# Fitting a minibinder to a DUF6471 protein

Our target was a DUF6471 domain-containing protein from Cupriavidus, represented by this sequence: MAHTDTAWTRLAARTARGLLARKGCAFQELAASLSAMGISESFRGAESKVQRGTFTFAYFLAILKAVGGECSQQWKHFIDSEDAWEVAASHVILHEINSQGLNIQDLSGHLERFGISLNPDRLVTQLSSGQFPFTLLLQLALVVPIADLSRFVDQCDILEAAGTADTGIDVAERARRSGHSKRTQRIP

Our starting design was this 63-residue minibinder: MSASEVAVEGVKKIAEKVIKEKLNAEEIYNELQKLKEDLKKEFGPNKGIDERIDSVYEFLANQ

Predicted starting complex, target first:
């Protein structure tokens, strides 16, 4: 599967575009606002990152601040701190994980049930450092309640992305059994 | 490097160490407290970074 064209990156892109559309924010205005906040960004850079859906959760939070998007007081507390956006991203996700008492085996094991295989050691470091893509947040929403996320994306769309992200073997088997023709020309 | 950049890198290294060396809760606490003190000494107190490090402790210690 191409790493920049997945059900997850398409959902991430749609989510960010939806936020921008709701706030009436063009990419040129977004780039200017991010730059004014200290995030060096061009029109083409902002457009490319959003359209590809490969941006980090930290970048999404910066967009949210830049456009004055609504969020809970908890997210606002983390976003309005003077720390790096990765610190805010880590705060947000760890707050949710810690409130549920979940550990890495819980997260990893539950995601396996959706056909999502993530390296647990990498996941620990990604979540702890705040250095992770928005698509990982969307995937985690399958197994961690993230109430604020519903402001930006429907849970049914997250579940649909999880169903589409099944392995190539699973897709091929479903196509034979159900009669579905070519799902994608993807490589696992 | 800024205080936030040092904190992000420091937390990443500690998380990697926790995994590799299978640190217990006391060892995790000690590592993170050392990071807090090093950051405070170099950059001064920072409540937001301290709160983030506390959240990281809770996450790592629950492994």
């Amino acid at each position: 599967m191409a790493h920049t064209d997945t059900a997850w990156t398409r959902l991430a892109a749609r989510t960010a575009r939806g936020l921008l559309a709701r706030k009436g924010c063009a990419f040129q205005e977004l780039a200017a606002s991010l730059s004014a906040m200290g995030i060096s960004e061009s029109f083409r850079g902002a457009e490319s990152k959003v359209q590809r859906g490969t941006f980090t959760f930290a970048y999404f939070l910066a967009i949210l601040k830049a456009v004055g998007g609504e969020c809970s007081q908890q997210w606002k507390h983390f976003i309005d701190s003077e720390d790096a956006w990765e610190v805010a991203a880590s705060h947000v996700i760890l707050h949710e994980i810690n409130s549920q008492g979940l550990n890495i085996q819980d997260l990893s094991g539950h995601l396996e049930r959706f056909g999502i295989s993530l390296n647990p050691d990498r996941l620990v470091t990604q979540l702890s450092s705040g250095q992770f893509p928005f698509t990982l947040l969307l995937q985690l929403a399958l197994v961690v309640p993230i109430a604020d996320l519903s402001r930006f994306v429907d849970q049914c769309d997250i579940l649909e992305a999880a169903g589409t992200a099944d392995t190539g073997i699973d897709v091929a088997e479903r196509a034979r059994r159900s009669g579905h023709s070519k799902r994608t020309q993807r490589i696992p | 490097m800024s205080a936030s950049e040092v904190a992000v890198e420091g937390v990443k290294k500690i998380a990697e160490k926790v995994i590799k060396e299978k640190l217990n809760a006391e060892e995790i606490y000690n590592e993170l407290q050392k990071l807090k003190e090093d950051l405070k000494k170099e950059f001064g107190p920072n409540k937001g970074i301290d709160e983030r490090i506390d959240s990281v402790y809770e996450f790592l210690a629950n492994q």

The site was mostly helical. It included a hydrophobic patch formed by target Leu94, Ile97, Val124 and Leu127, along with polar residues such as His91, Asn98 and Ser128. The binder met this surface mainly with its first and third helices.

All the structures and binding effects described here were computed, and would need experiments to confirm them.

## Variant 1

For this binder, glutamate in place of Gly10 together with valine in place of Ile19 was predicted to help binding. Both sat in the first helix. Position 10 made no lasting target contact before or after, and valine rested against target Asp121 and Val124, as isoleucine had. Binder Ser4 gained a hydrogen bond to target Asp83, while bonds to target His77 and Asn98 disappeared.

These contacts offered no clear explanation. Replacing flexible glycine may have steadied the helix, but neither edit was tried alone. Both were carried forward as the running best.

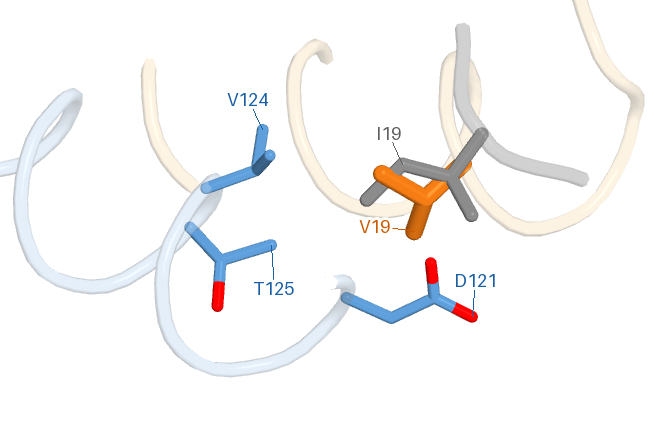
Valine (orange) in place of binder Ile19 (gray), with target Asp121, Val124 and Thr125 in blue. Dashes in these pictures mark polar contacts in a single prediction; a bond that most other predictions lack is treated as absent in the text.

## Variant 2

When introduced into this binder, alanine in place of Ser55 had essentially no effect on predicted binding. This third-helix residue hydrogen-bonded to target Asn98 through its backbone, so the bond survived removal of the hydroxyl. Binder Gln63 lost its bond to the backbone of target Ile104. The running best kept serine.

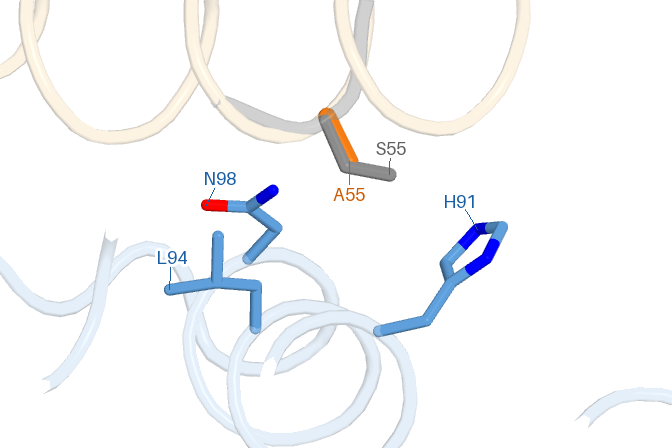
Alanine in place of binder Ser55, with target His91, Leu94 and Asn98.

## Variant 3

The model said that threonine in place of Phe59 greatly weakened the interface. From the third helix, phenylalanine had reached target Leu94, Ile97, Val124 and Leu127. With threonine, the binder adopted a different pose, in which position 59 lay against target Ala31 and Ser42 and hydrogen-bonded to Ser35 and the Glu41 backbone.

A small, polar side chain presumably could not cover the hydrophobic patch, which suggested that the ring anchored the original pose. Phe59 stayed.

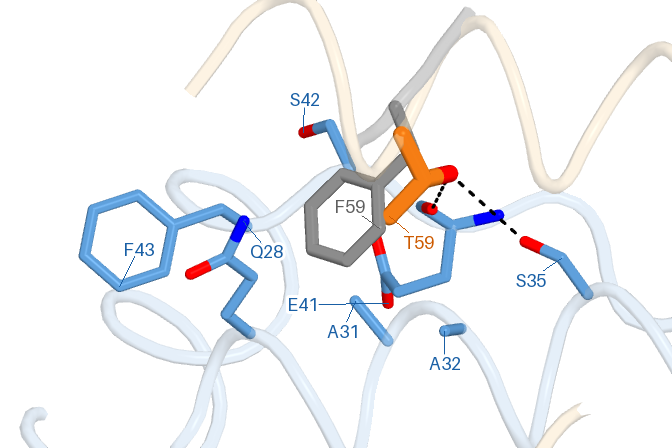
Threonine in place of binder Phe59, with the earlier binder overlaid on this variant's pose and target Ala31, Ser35, Glu41 and Ser42 shown.

## Variant 4

With glutamine in place of Glu51, predicted affinity was about unchanged. In the running best, this third-helix glutamate had no persistent partner, and glutamine only grazed target His77 and His91. The negative charge seemed to contribute little, and the edit was not kept.

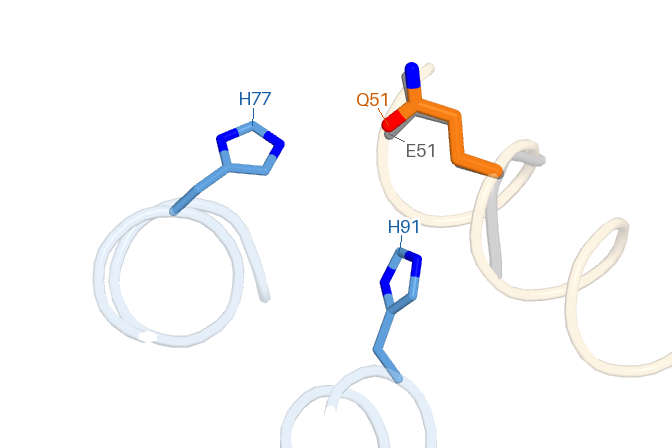
Glutamine in place of binder Glu51, with target His77 and His91.

## Variant 5

For this binder, alanine in place of Val56 was predicted to hinder binding. Valine, in the third helix, had pressed against target Leu94, which alanine could scarcely reach. Binder Lys12 gained a hydrogen bond to target Gln131, and binder Gln63 lost its bond to the target's Ile104 backbone. Removing two methyl groups probably loosened the hydrophobic packing beside binder Phe59. Valine was retained.

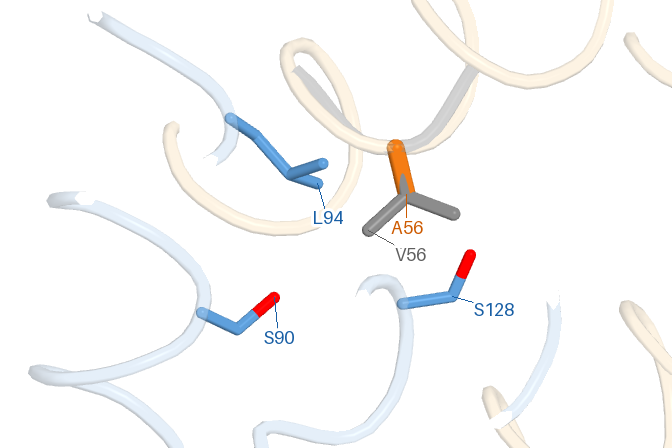
Alanine in place of binder Val56, with target Ser90, Leu94 and Ser128.

## Variant 6

When introduced into this binder, leucine in place of Ile49 improved predicted binding. Isoleucine, in the third helix, had only brushed target Asp83, whereas leucine settled against target Val87. The two side chains are the same size but branch at different carbons, so leucine may have fitted this spot better. Its greater preference for helices could also have helped. This variant became the running best.

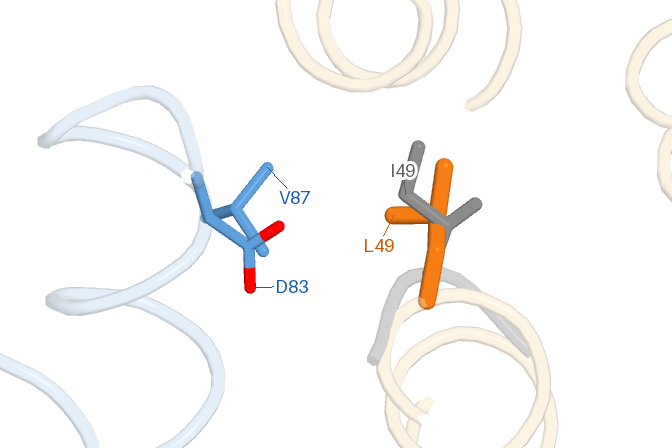
Leucine in place of binder Ile49, with target Asp83 and Val87.

## Variant 7

The model said that alanine in place of Ser55, now on the Leu49 background, left the interface about as strong as before. The backbone bond to target Asn98 again survived, and binder Val56 regained contact with target Leu94. The hydroxyl looked dispensable in both backgrounds, but removing it brought no advantage, so serine remained.

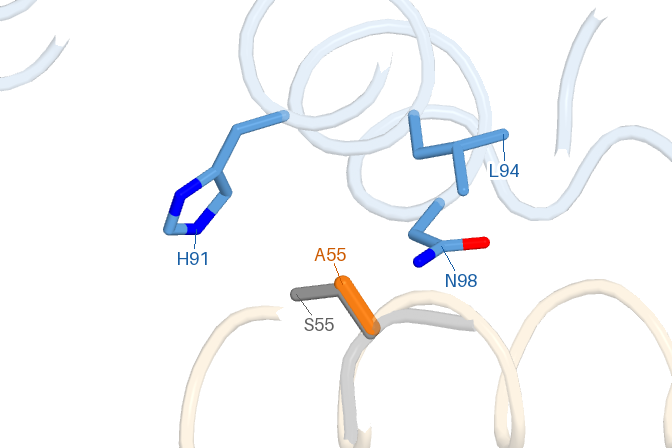
Alanine in place of binder Ser55, shown with target His91, Leu94 and Asn98.

## Variant 8

With histidine in place of Val11 and lysine in place of Val19, predicted affinity was sharply reduced. Both edits fell in the first helix. Val11 had sat against target Ser128, but histidine only skimmed Ser128 and Ser129. Lysine kept the contact with target Asp121 and lost the one with Val124. Nearby, binder Lys12 shifted from target Ser129 to Thr125.

A bulky, polar histidine may have fitted poorly, and the lost hydrophobic contact at position 19 may have added to the cost. The two effects could not be separated, and both edits were dropped.

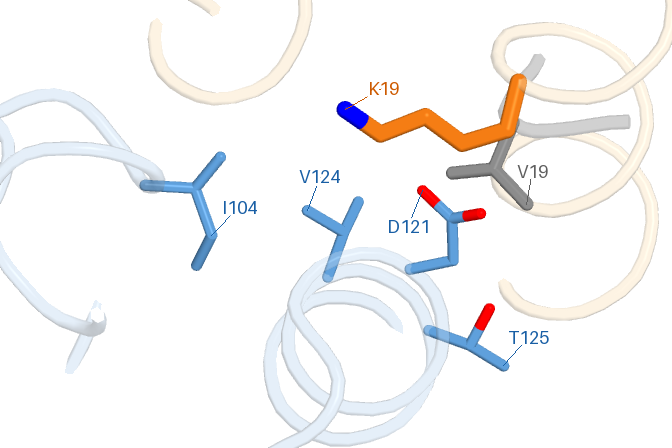
Lysine in place of binder Val19, with target Ile104, Asp121, Val124 and Thr125.

## Variant 9

For this binder, tryptophan in place of Arg52 was predicted to help binding. Arginine, in the third helix, had lain against target Val87 and His91 and hydrogen-bonded to the histidine. Tryptophan touched both, extended the packing to target Ser90 and hydrogen-bonded there instead. Binder Asn46 and Leu49 also picked up contacts with target Asp83, as did binder Val8 with target Ser129.

A broad ring carrying a hydrogen-bond donor plausibly suited this partly hydrophobic, partly polar surface. Trp52 joined the running best.

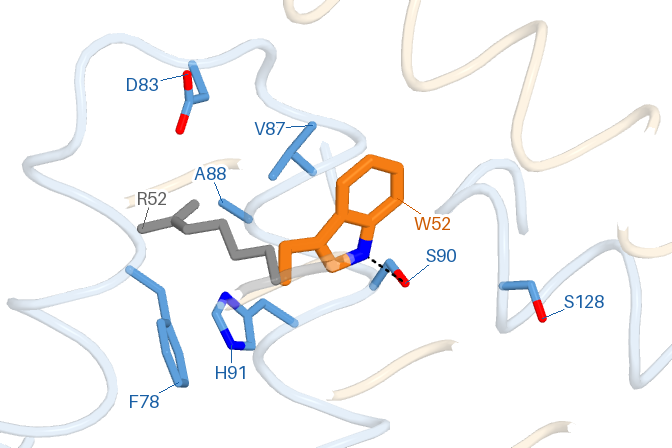
Tryptophan in place of binder Arg52, with target Asp83, Val87, Ser90, His91 and Ser128.

## Variant 10

When introduced together, tyrosine in place of Trp52 and isoleucine in place of Glu58 had little effect on predicted binding. Tyrosine stayed against target Val87 and Ser90, lost His91, and hydrogen-bonded to the target's Ser128 backbone instead of Ser90. Farther along the third helix, isoleucine leaned on target Asn98 as glutamate had. Another aromatic donor therefore seemed workable at position 52, at least in this pairing. Neither edit was kept.

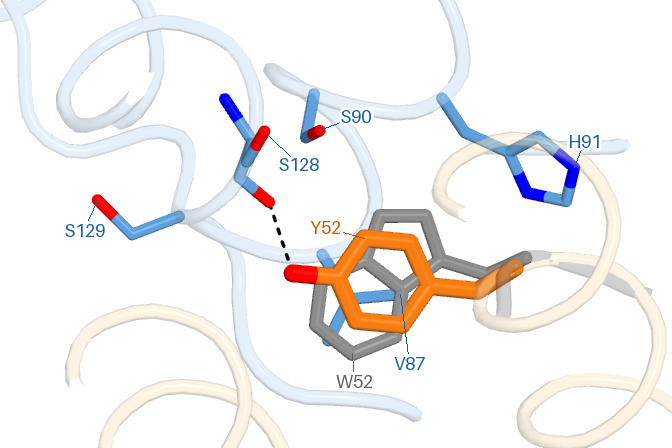
Tyrosine in place of binder Trp52, with target Val87, Ser90, His91 and Ser128.

## Variant 11

The model said that leucine in place of Gln63 left the strength of the interface much the same. At the binder's C-terminus, glutamine had touched target Ile104, and leucine reached Val124 as well. However, hydrogen bonds were lost between the binder's Phe59 backbone and target Asn98, and between binder Asn62 and the target's Gly101 backbone. The gain and losses may have cancelled, and the running best stood.

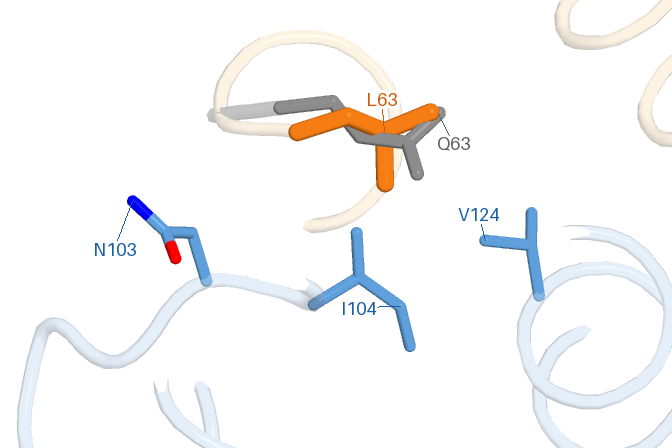
Leucine in place of binder Gln63, with target Asn103, Ile104 and Val124.

## Variant 12

With glutamate in place of Leu49 and isoleucine in place of Gln63, predicted affinity was roughly unchanged. Glutamate gave up leucine's contacts with target Asp83 and Val87 and only just reached Glu82. Isoleucine added target Val124 to the Ile104 contact, and the same hydrogen bonds disappeared as in variant 11.

Either one edit offset the other, or the packing at position 49 mattered less than helix preference, which glutamate shares with leucine. Neither edit was carried forward.

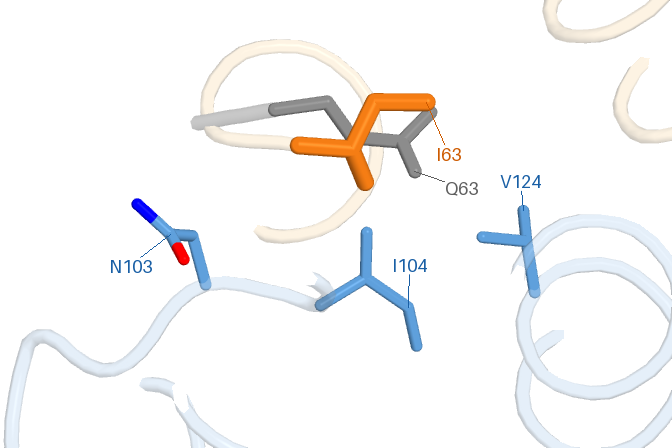
Isoleucine in place of binder Gln63, with target Asn103, Ile104 and Val124.

## Variant 13

For this binder, phenylalanine in place of Gln63 was predicted to be about binding-neutral. The ring kept target Ile104 and added Val124, but the binder lost hydrogen bonds to target Asn98 and the backbones of Gly101 and Leu102. Again, a hydrophobic terminus appeared to trade polar contacts for packing. Glutamine stayed.

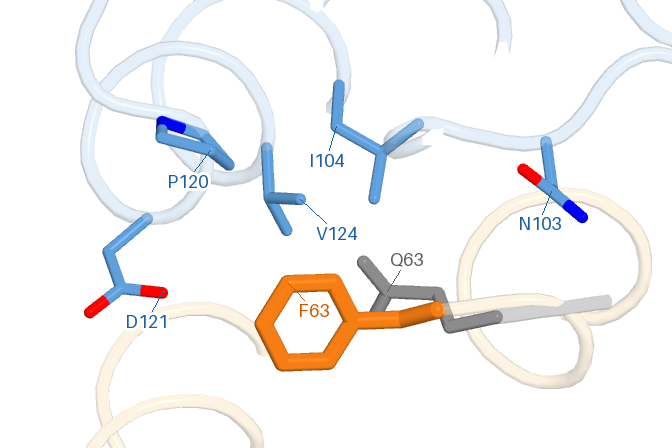
Phenylalanine in place of binder Gln63, with target Asn103, Ile104, Pro120 and Val124.

## Variant 14

When introduced into this binder, isoleucine in place of Val8 made no appreciable difference to predicted binding. Valine, in the first helix, had contacted target Glu86, Ser129 and Gln131. Isoleucine kept Glu86 and exchanged the others for Val87, while binder Glu9 lost its hydrogen bond to target Gln131. The extra carbon seemed merely to redistribute contacts, and the running best kept valine.

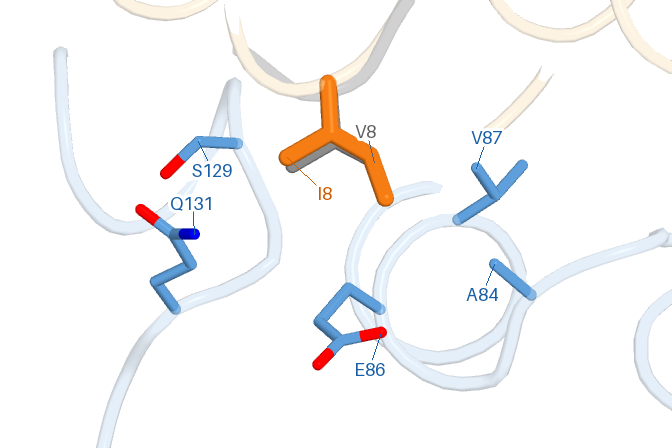
Isoleucine in place of binder Val8, with target Glu86, Val87, Ser129 and Gln131.

## Variant 15

The model said that tyrosine in place of Glu16 left the interface about equally strong. Both side chains rested on target Thr125 from the first helix, so the ring found no additional partner. A new hydrogen bond between binder Lys12 and target Gln131 brought no evident benefit. The edit was set aside.

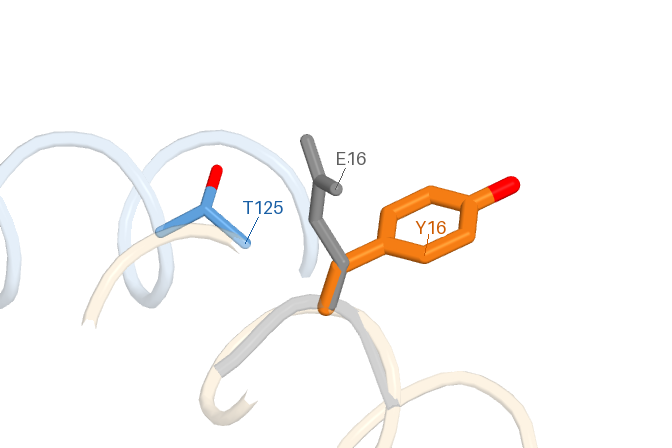
Tyrosine in place of binder Glu16, with target Thr125.

## Variant 16

With arginine in place of Val19 and asparagine in place of Glu51, expected affinity was about the same. Arginine preserved the packing against target Asp121 and Val124 and formed a salt bridge with the aspartate. Glu51 had by now recovered its hydrogen bond to target His77; asparagine lost it and only grazed His91. Binder Leu49 also lost contact with target Asp83.

Those losses may have offset the salt bridge. The result also suggested that positive charge at position 19 did not by itself explain variant 8. The running best was unchanged.

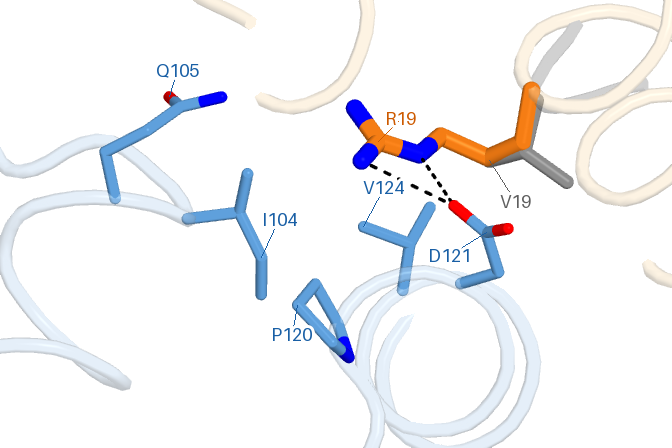
Arginine in place of binder Val19, with target Ile104, Pro120, Asp121 and Val124.

## Variant 17

For this binder, aspartate in place of Glu9 was computed to be roughly binding-neutral. Glutamate had hydrogen-bonded from the first helix to target Gln131, while the shorter aspartate held no lasting contact. That bond was apparently worth little, perhaps because water could satisfy both partners. Glutamate remained.

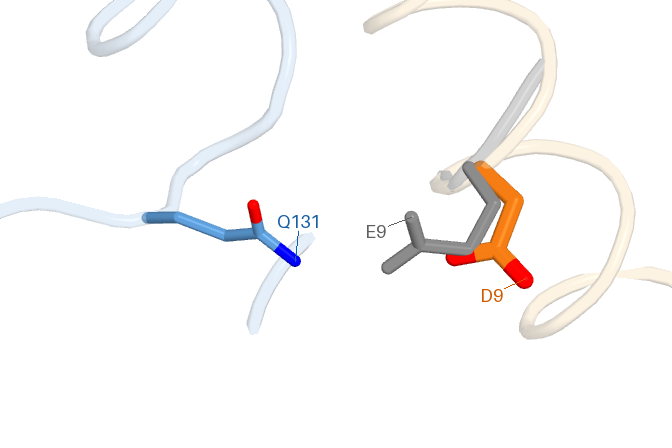
Aspartate in place of binder Glu9, with target Gln131.

## What this target wanted

The best design overall was variant 9, which carried Glu10, Val19, Leu49 and Trp52. It was predicted to bind far better than the starting design, and its interface was modelled with confidence.

Its sequence was: MSASEVAVEEVKKIAEKVVKEKLNAEEIYNELQKLKEDLKKEFGPNKGLDEWIDSVYEFLANQ

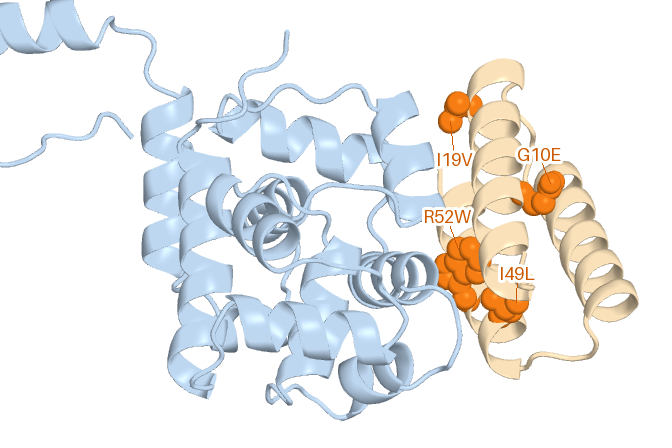
The final complex, with the target in pale blue, the binder in pale orange and the side chains that differ from the start as orange spheres.

The predictions favored a hydrophobic face on the binder's third helix. They called for phenylalanine at position 59, against target Leu94, Ile97, Val124 and Leu127, supported by valine at 56. At binder position 52, they favored an aromatic hydrogen-bond donor beside target Val87 and Ser90. At 49, they preferred leucine to isoleucine, although glutamate was tolerated in a paired edit.

On the first helix, the predictions supported valines at 11 and 19, against target Ser128 and Val124 respectively, with glutamate at 10, though all that evidence came from paired edits. The substitutions tried at binder positions 8, 9, 16, 51, 55 and 63 made little difference, even when hydrogen bonds came and went.

The changes to avoid, by these predictions, were combining histidine at 11 with lysine at 19, and shrinking the side chains that covered the target's hydrophobic patch: binder Val56 and, above all, Phe59.